# Mutating a minibinder against an HxlR-type helix-turn-helix protein

The target is an HTH hxlR-type domain-containing protein from Actinomycetes.

Target sequence: MTHRTVGGGPGLPAGDPRALVDAPSPDCPVEIALAALRGRWTTLVVRELLGGERGYGELRAALPKLSDKVLSERLAQLAGAGVVVRERRPGWPPTVRYALTPRGRELGPVLQALWDWGAAAD

Starting binder: SRELVEIAEEMEDIVTEILRGEGSEDAKGELLGFASVLIERLAEAGEEEALRVAREIKRRLQGKLSREQFREIREEIRRLKRRFEQ

Predicted complex (target, then binder):
Amino acid sequence: MTHRTVGGGPGLPAGDPRALVDAPSPDCPVEIALAALRGRWTTLVVRELLGGERGYGELRAALPKLSDKVLSERLAQLAGAGVVVRERRPGWPPTVRYALTPRGRELGPVLQALWDWGAAAD
Amino acid sequence: SRELVEIAEEMEDIVTEILRGEGSEDAKGELLGFASVLIERLAEAGEEEALRVAREIKRRLQGKLSREQFREIREEIRRLKRRFEQ
Repeated sequence: MTHRTVGGGPGLPAGDPRALVDAPSPDCPVEIALAALRGRWTTLVVRELLGGERGYGELRAALPKLSDKVLSERLAQLAGAGVVVRERRPGWPPTVRYALTPRGRELGPVLQALWDWGAAAD
Repeated sequence: SRELVEIAEEMEDIVTEILRGEGSEDAKGELLGFASVLIERLAEAGEEEALRVAREIKRRLQGKLSREQFREIREEIRRLKRRFEQ
């Protein structure tokens, strides 16, 4: 079931389908976005990939306090959400790159808005 | 479960790349990362036999491995994947 807005909900445009939402749902677009970004480090991984495709080791070097387990976990989460893809590139030495999908690149403005909102609170 | 199958598929792909001589210099660290996720998920699921196998795979990956040992690990991953698909 898609979320619907009846119009007149505080902070929502008229006709926005979100005004009909009265309970969490895993199919809700907001819930889907939050699930994709859940967990510490996830937004930092996306931020690195917004700067271009990265090999696994390059991601580790950019986030040196991030363990292999947590990095792989976040990459699996982002891949399952359609945000990241693992691509094998031909050549020598062989390389594998993690890159944002077109859907994943749309998170750039979302992360900027989150940052702006959080920065204003301080 | 679908998440377990996806992790096993990723691990299988990485090992296959290593066996083809196409593994990146980071492939072993990447494989260890996914193995660690798999172990955590199996522990959460209470899958004790699969957990023992996954822990042994991780232990072997932490050492120096021959080509034949990578083939053995890939076959173990394939057996886990088939188990998860049921």

All structures and binding effects here are computed estimates that have not been tested experimentally.

## Trial 1: D26Y, G29L

Q: Is D26Y with G29L predicted to bind better than, worse than or the same as the starting design?

A: Worse. In binder helix 2, Asp26 hydrogen-bonds to the backbone of target Gly57, while Gly29 grazes target Tyr56 and Asp68. The variant cannot be placed reliably, perhaps because the larger side chains fit poorly here. The starting design remains the current lead.

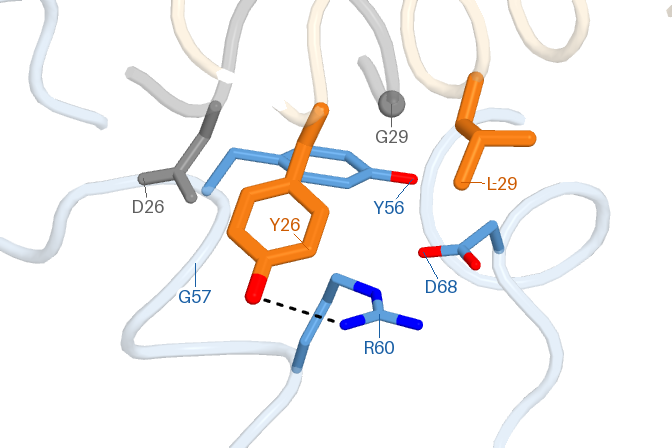
D26Y and G29L near target Tyr56, Gly57, Arg60 and Asp68, with old side chains gray, new ones orange and target residues blue. In every panel, a dashed line is a polar contact in that particular model; the description keeps to bonds found in a majority of the models.

## Trial 2: E17W, G33Q

Q: Is E17W with G33Q a predicted improvement or regression in binding?

A: A large regression. Tryptophan cannot make the salt bridge that Glu17, in binder helix 1, forms with target Arg86. Glutamine may also crowd helix 2, where Gly33 skims target Asp68, Lys69 and Ser72. No dependable pose emerges.

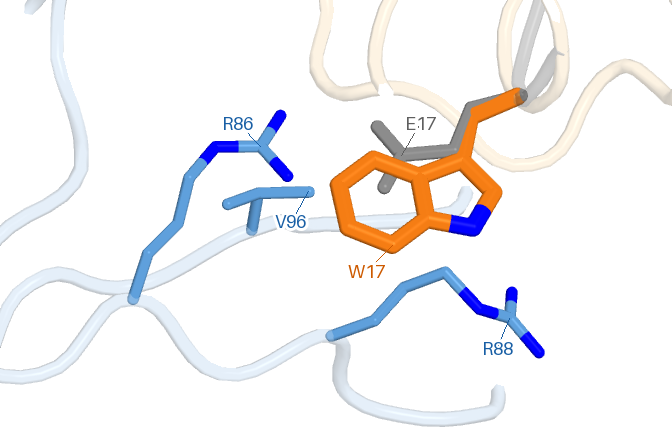
E17W, overlaid on the earlier pose, near target Arg86, Arg88 and Val96.

## Trial 3: E22Q, E40W

Q: Is predicted binding lost with E22Q and E40W?

A: Yes, it declines sharply. The binder's loop residue Glu22 pairs with target Arg88, and Glu40 in helix 2 pairs with target Lys69. Both replacements are neutral and forfeit these salt bridges, which may explain why the pose becomes uncertain.

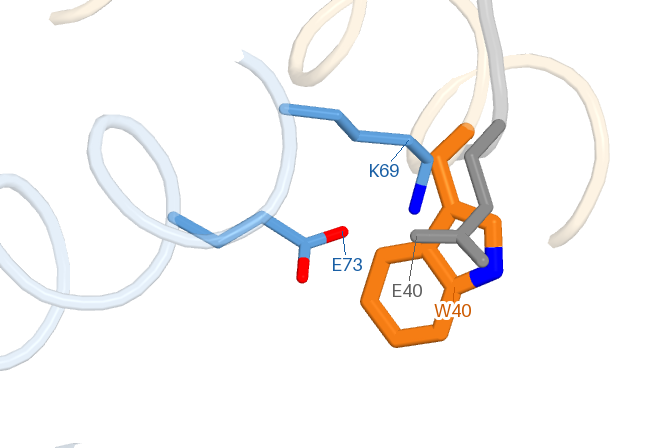
E40W beside target Lys69 and Glu73.

## Trial 4: S24H, E30Q

Q: With S24H and E30Q, is modeled binding better, worse or the same?

A: Worse. Binder loop residue Ser24 has no steady contact. Glu30 in helix 2, however, lies against target Tyr56 and Tyr98, hydrogen-bonds to Tyr98 and forms a salt bridge with Arg86. Glutamine keeps the shape without the charge, a plausible reason that no reliable pose appears.

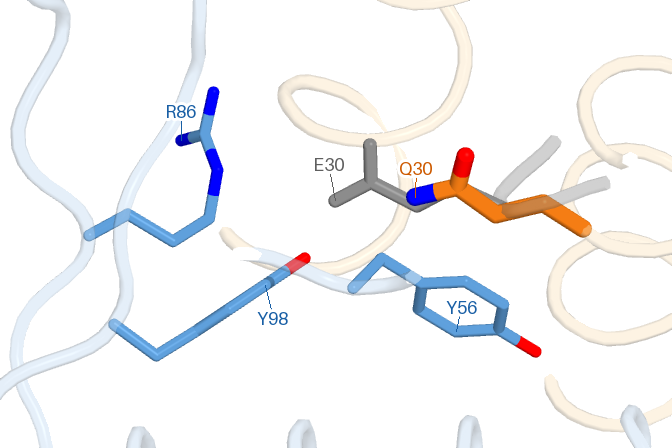
E30Q among target Tyr56, Arg86 and Tyr98.

## Trial 5: I14D, E30Y

Q: Are I14D and E30Y expected to improve binding or set it back?

A: They set it far back. Ile14 in binder helix 1 only brushes target Arg86. An aspartate there might offer the arginine a new partner, but tyrosine removes its established one, Glu30, and adds bulk. The binder finds no convincing placement.

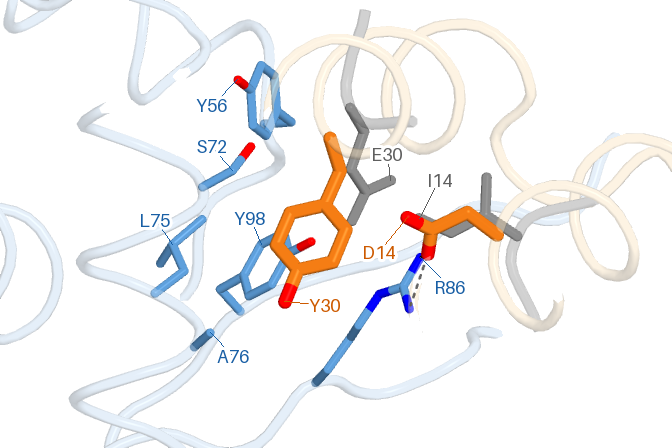
E30Y and I14D near target Tyr56, Arg86 and Tyr98.

## Trial 6: D26E, E30M, V37T, E40S

Q: Does modeled binding fall with D26E, E30M, V37T and E40S?

A: Yes, steeply, leaving no trustworthy pose. Along binder helix 2, the acids facing target Arg86 and Lys69 disappear, and the one at Gly57 lengthens. Val37, which rests on target Ser72 and Glu73, turns polar. Any of these could contribute.

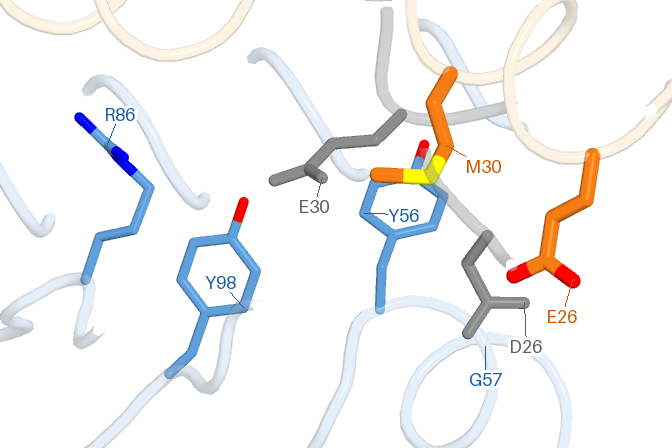
E30M and D26E near target Tyr56, Gly57, Arg86 and Tyr98.

## Trial 7: S24M, E30N, G33L, F34H

Q: Is the S24M, E30N, G33L and F34H variant predicted to be better than, worse than or the same as the current lead?

A: Far worse. Besides changing the binder's loop, it replaces Glu30 with a shorter, neutral residue, enlarges Gly33 and makes Phe34, which lies against target Ser72, more polar. Its position is uncertain, so the cause stays unresolved.

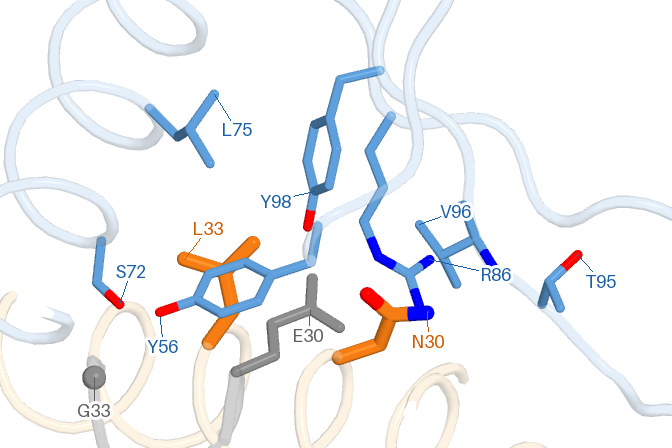
E30N and G33L near target Tyr56, Ser72, Arg86 and Tyr98.

## Trial 8: E30D, R41I

Q: For predicted binding, are E30D and R41I an improvement or a regression?

A: A large regression, without a settled pose. Aspartate keeps the charge of binder Glu30 but may be too short to reach target Arg86 and Tyr98. Isoleucine also removes the salt bridge from Arg41, in helix 2, to target Glu73.

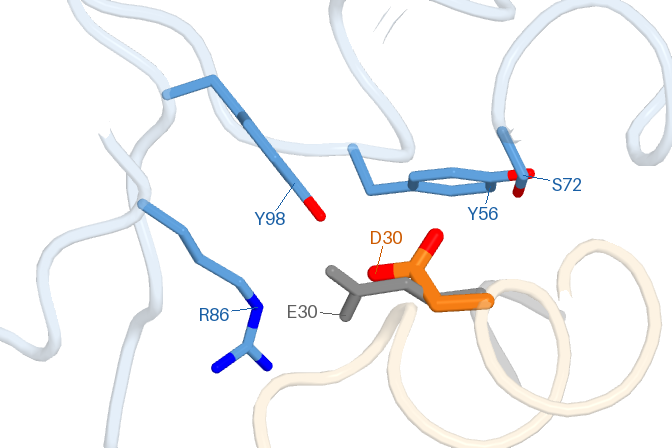
E30D, overlaid on the earlier pose, near target Tyr56, Arg86 and Tyr98.

## Trial 9: E17D, R20K, E22Y, G29E

Q: Is predicted binding lost with E17D, R20K, E22Y and G29E?

A: No, it gains greatly. Binder Asp17 forms salt bridges with both target Arg86 and Arg88, where Glu17 paired only with Arg86. Tyr22 gives up its predecessor's salt bridge to Arg88 but lies across target Pro94, Thr95 and Val96, a surface suited to a ring. Glu29 adds a salt bridge to target Arg60, while Lys20 in helix 1, like Arg20, makes no steady contact.

The credit cannot be divided, and all four mutations enter the current lead.

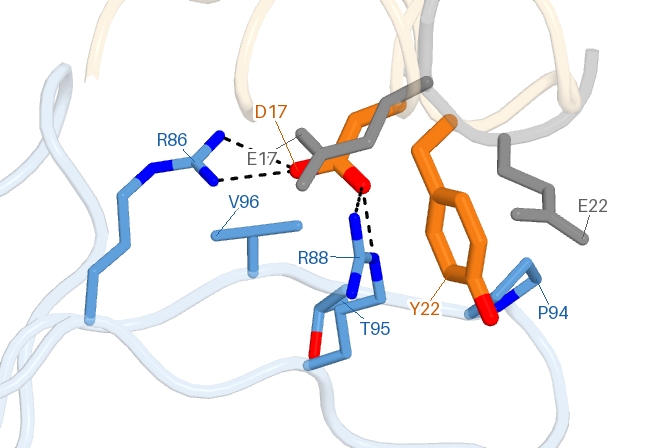
E22Y and E17D beside target Arg86, Arg88, Pro94, Thr95 and Val96.

## Trial 10: E6Q, I14R

Q: Do E6Q and I14R leave computed binding better, worse or the same?

A: About the same. In binder helix 1, Gln6 loses a faint touch on target Gly80, and Arg14 settles against target Arg86 despite their like charges. Binder Glu10 loses its salt bridge to Arg86 as Asp13 gains one to Arg88, so the changes may cancel. Neither mutation is kept.

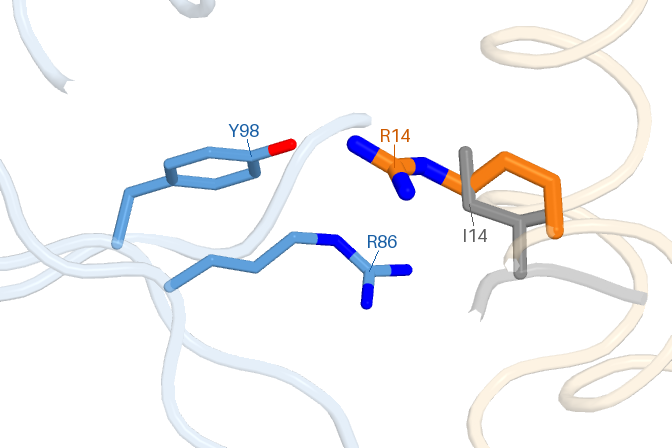
I14R near target Arg86 and Tyr98.

## Trial 11: E6L, K20A

Q: Is E6L with K20A a predicted improvement or regression?

A: An improvement. Binder Glu6 hardly reached the target, whereas Leu6 nestles against target Ala76 and Ala79, whose methyl groups suit a nonpolar partner. Ala20 only grazes target Arg88, though removing a positive charge nearby could help. Binder Glu10 loses its salt bridge to Arg86, suggesting that this pairing is dispensable. Both mutations join the current lead.

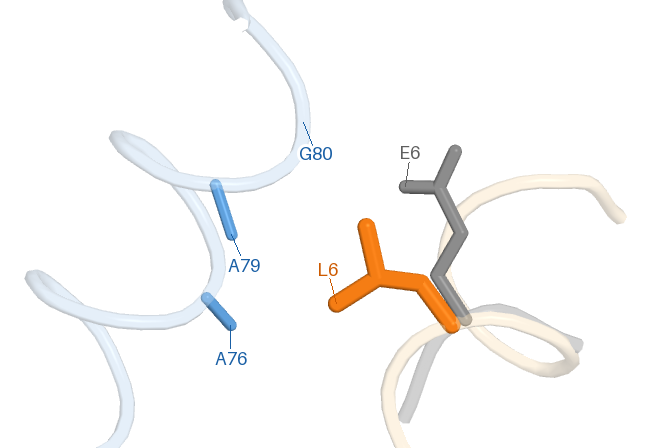
E6L beside target Ala76, Ala79 and Gly80.

## Trial 12: R2Q, D17W, D26S, G33D

Q: Is binding expected to decline with R2Q, D17W, D26S and G33D?

A: Yes, severely, and no credible pose remains. Arg2 in binder helix 1 hardly touches the target, but Trp17 removes the acid serving target Arg86 and Arg88. Ser26 shortens the side chain at target Gly57, and Asp33 may place a negative charge near target Asp68.

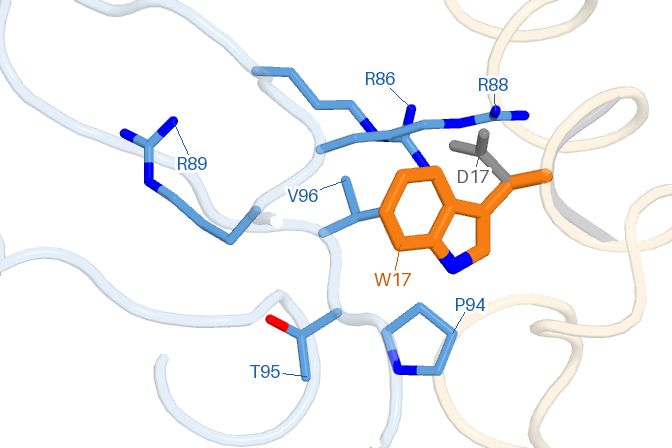
D17W, overlaid on the earlier pose, near target Arg86, Arg88 and Val96.

## Trial 13: L6Y, E10M, D13K, D17N

Q: With L6Y, E10M, D13K and D17N, is predicted binding better, worse or the same?

A: Far worse. In binder helix 1, Tyr6 trades the target's alanines for Gly80, Met10 leans on target Arg86, and Lys13 brings a positive charge near that arginine. Asn17 resembles aspartate in size but loses the salt bridges to Arg86 and Arg88. The more positive helix probably suits these arginines poorly.

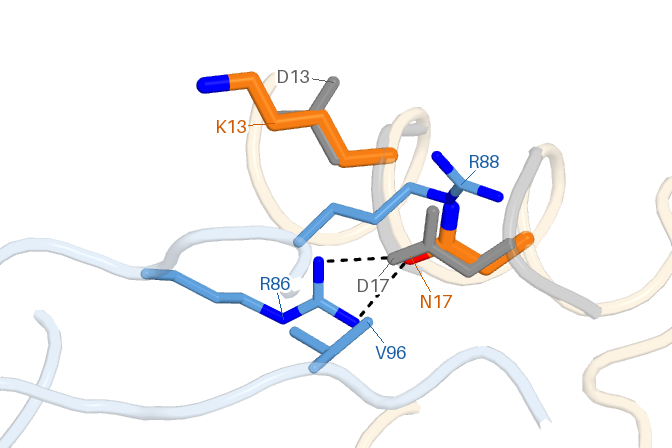
D17N and D13K near target Arg86, Arg88 and Val96.

## Trial 14: E10I, A27L

Q: Are E10I and A27L an improvement or a regression in modeled binding?

A: An improvement. Binder Glu10 only brushed target Ala79 and Arg86, and Ile10 lightly touches Ala76, Arg86 and Tyr98. Leu27 in helix 2 just reaches Arg86, where alanine had no steady contact. Elsewhere, binder Glu29 forms a salt bridge with target Arg60 and Arg41 rests on Glu73, while Leu6 leaves Ala76. These small shifts do not clearly explain the gain. Both mutations pass into the current lead.

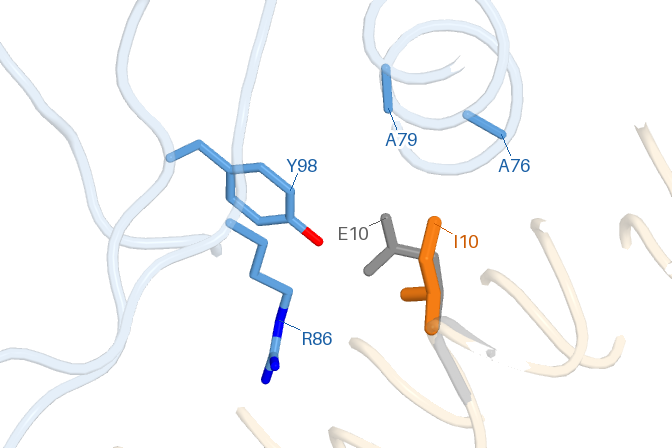
E10I near target Ala76, Ala79, Arg86 and Tyr98.

## Trial 15: E30I, V37I

Q: Is predicted binding lost with E30I and V37I?

A: Yes, it drops sharply and the pose becomes unreliable. Isoleucine cannot reproduce the polar bonds from binder Glu30 to target Arg86 and Tyr98. The extra carbon at binder position 37 might also crowd target Lys69, Ser72 and Glu73.

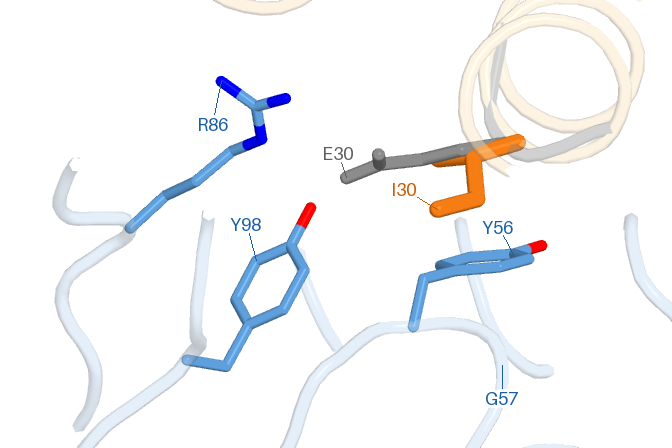
E30I, overlaid on the earlier pose, near target Tyr56, Arg86 and Tyr98.

## Trial 16: Y22F, E30Q

Q: Is Y22F with E30Q expected to bind better than, worse than or the same as the current lead?

A: Far worse. Binder Phe22 keeps the tyrosine's contacts with target Arg88, Pro94, Thr95 and Val96. Gln30 still hydrogen-bonds to target Tyr98, but its link to Arg86 becomes a hydrogen bond instead of a salt bridge. Binder Phe34 also loses its backbone hydrogen bond to target Ser72. The missing charge seems the likelier cause, though the hydroxyl of Tyr22 could matter.

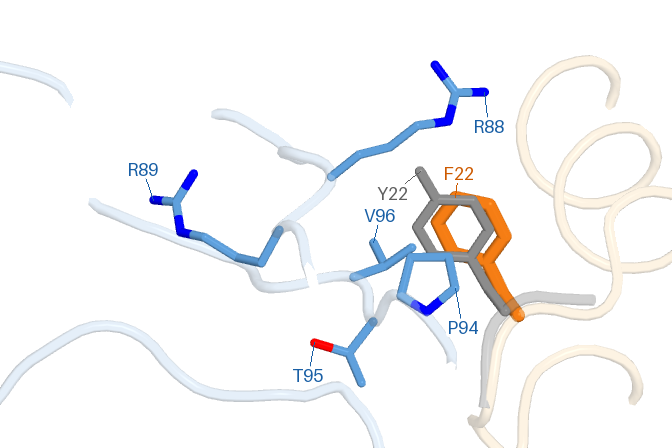
Y22F against target Arg88, Pro94, Thr95 and Val96.

## Trial 17: G21L, S24H

Q: Are G21L and S24H predicted to improve binding or set it back?

A: They set it far back. In the binder's loop, Leu21 presses on target Pro94, which glycine only grazed, and His24 has no steady partner. Meanwhile Tyr22 loses contact with target Arg88, Pro94 and Thr95. Glycine may permit the backbone bend that seats this ring.

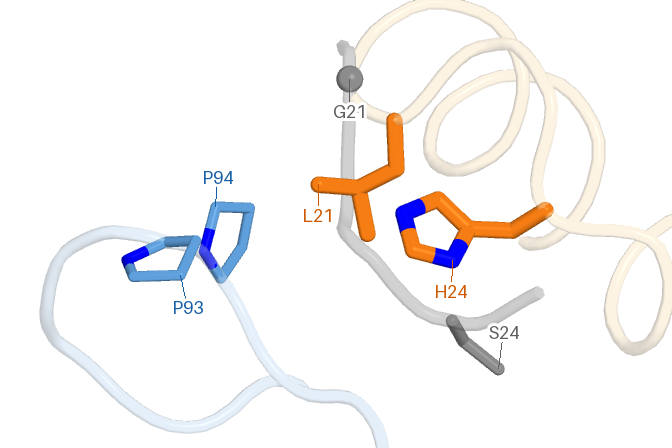
G21L and S24H near target Pro93 and Pro94.

## Trial 18: E30Q, F34Y

Q: Does computed binding fall with E30Q and F34Y?

A: Yes, considerably. Binder Gln30 loses the salt bridge to target Arg86. Tyr34 stays on target Ala76 and gains a hydrogen bond to Tyr98, but gives up the contacts Phe34 made with Ser72. The whole binder shifts, bringing helix 1 against target Gly80 and pulling Leu6 off Ala79 and Tyr22 off Arg88. The new contacts apparently do not repay these losses.

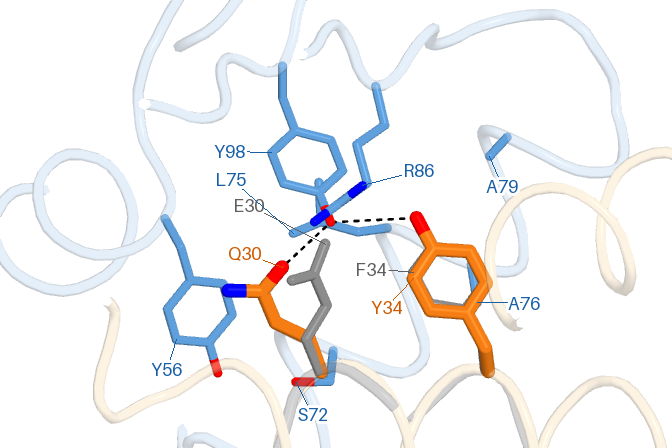
F34Y and E30Q near target Ser72, Ala76, Arg86 and Tyr98, with the old binder overlaid on the new pose.

## Trial 19: E29D, E30L

Q: With E29D and E30L, is predicted binding better, worse or the same?

A: Far worse. Binder Asp29 still pairs with target Arg60 but sits near the like charge of target Asp68. Leu30 still lies against target Tyr56 and Tyr98, and its backbone hydrogen-bonds to Ser72, yet the polar bonds to Arg86 and Tyr98 are gone. This suggests that filling the space at position 30 is not enough.

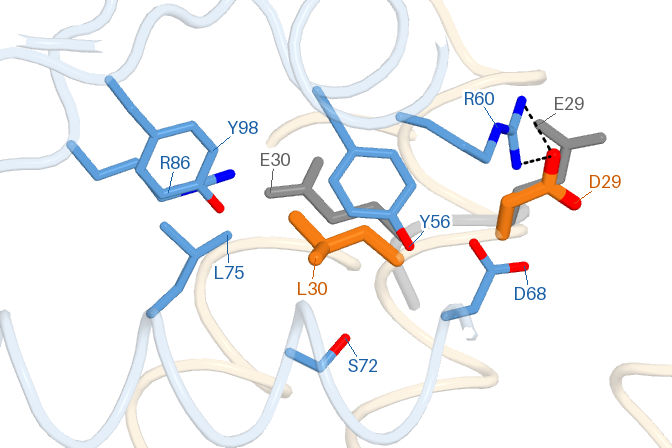
E30L and E29D near target Tyr56, Arg60, Asp68, Arg86 and Tyr98.

## The resulting design

The best design comes from trial 14. It carries E6L, E10I, E17D, R20A, E22Y, A27L and G29E, has a confidently modeled interface, and is predicted to bind far better than the starting design.

Final binder: SRELVLIAEIMEDIVTDILAGYGSEDLKEELLGFASVLIERLAEAGEEEALRVAREIKRRLQGKLSREQFREIREEIRRLKRRFEQ

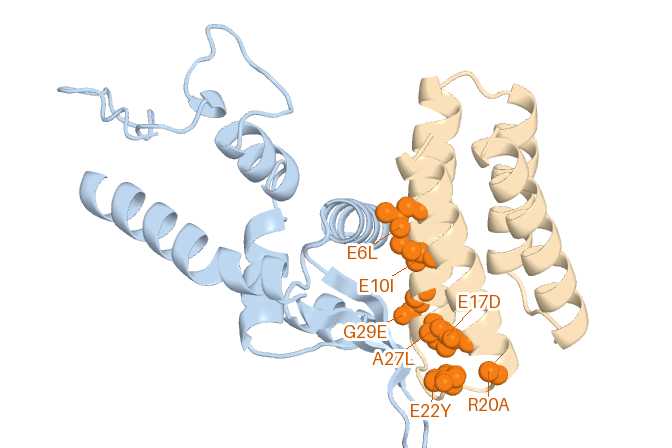
The final complex, with the target pale blue, the binder pale orange and side chains that differ from the start as orange spheres.

## What this target wants from a binder

The predictions favor acids facing the target's positive side chains. Binder Glu30 appears central, pairing with Arg86 while fitting against Tyr56 and Tyr98. Every variant that replaces it fares worse, although each carries other mutations too. Binder Asp17 serves Arg86 and Arg88, Glu29 meets Arg60, and Glu40 meets Lys69. In the opposite arrangement, binder Arg41 pairs with target Glu73.

Around these charges, the models favor an aromatic ring at binder position 22, with Tyr22 covering target Pro94, Thr95 and Val96. They also favor nonpolar side chains along the target's helix: Leu6 at Ala79, Phe34 at Ser72 and Ala76, and Val37 at Lys69, Ser72 and Glu73. Binder Asp26 rests on target Gly57, while Ile10 and Leu27 make only light contact.

With the caution that no mutation is tested alone, the predictions argue against neutralizing binder positions 17, 30 or 40, shortening Glu30, or replacing Gly21 or Gly33 with something larger.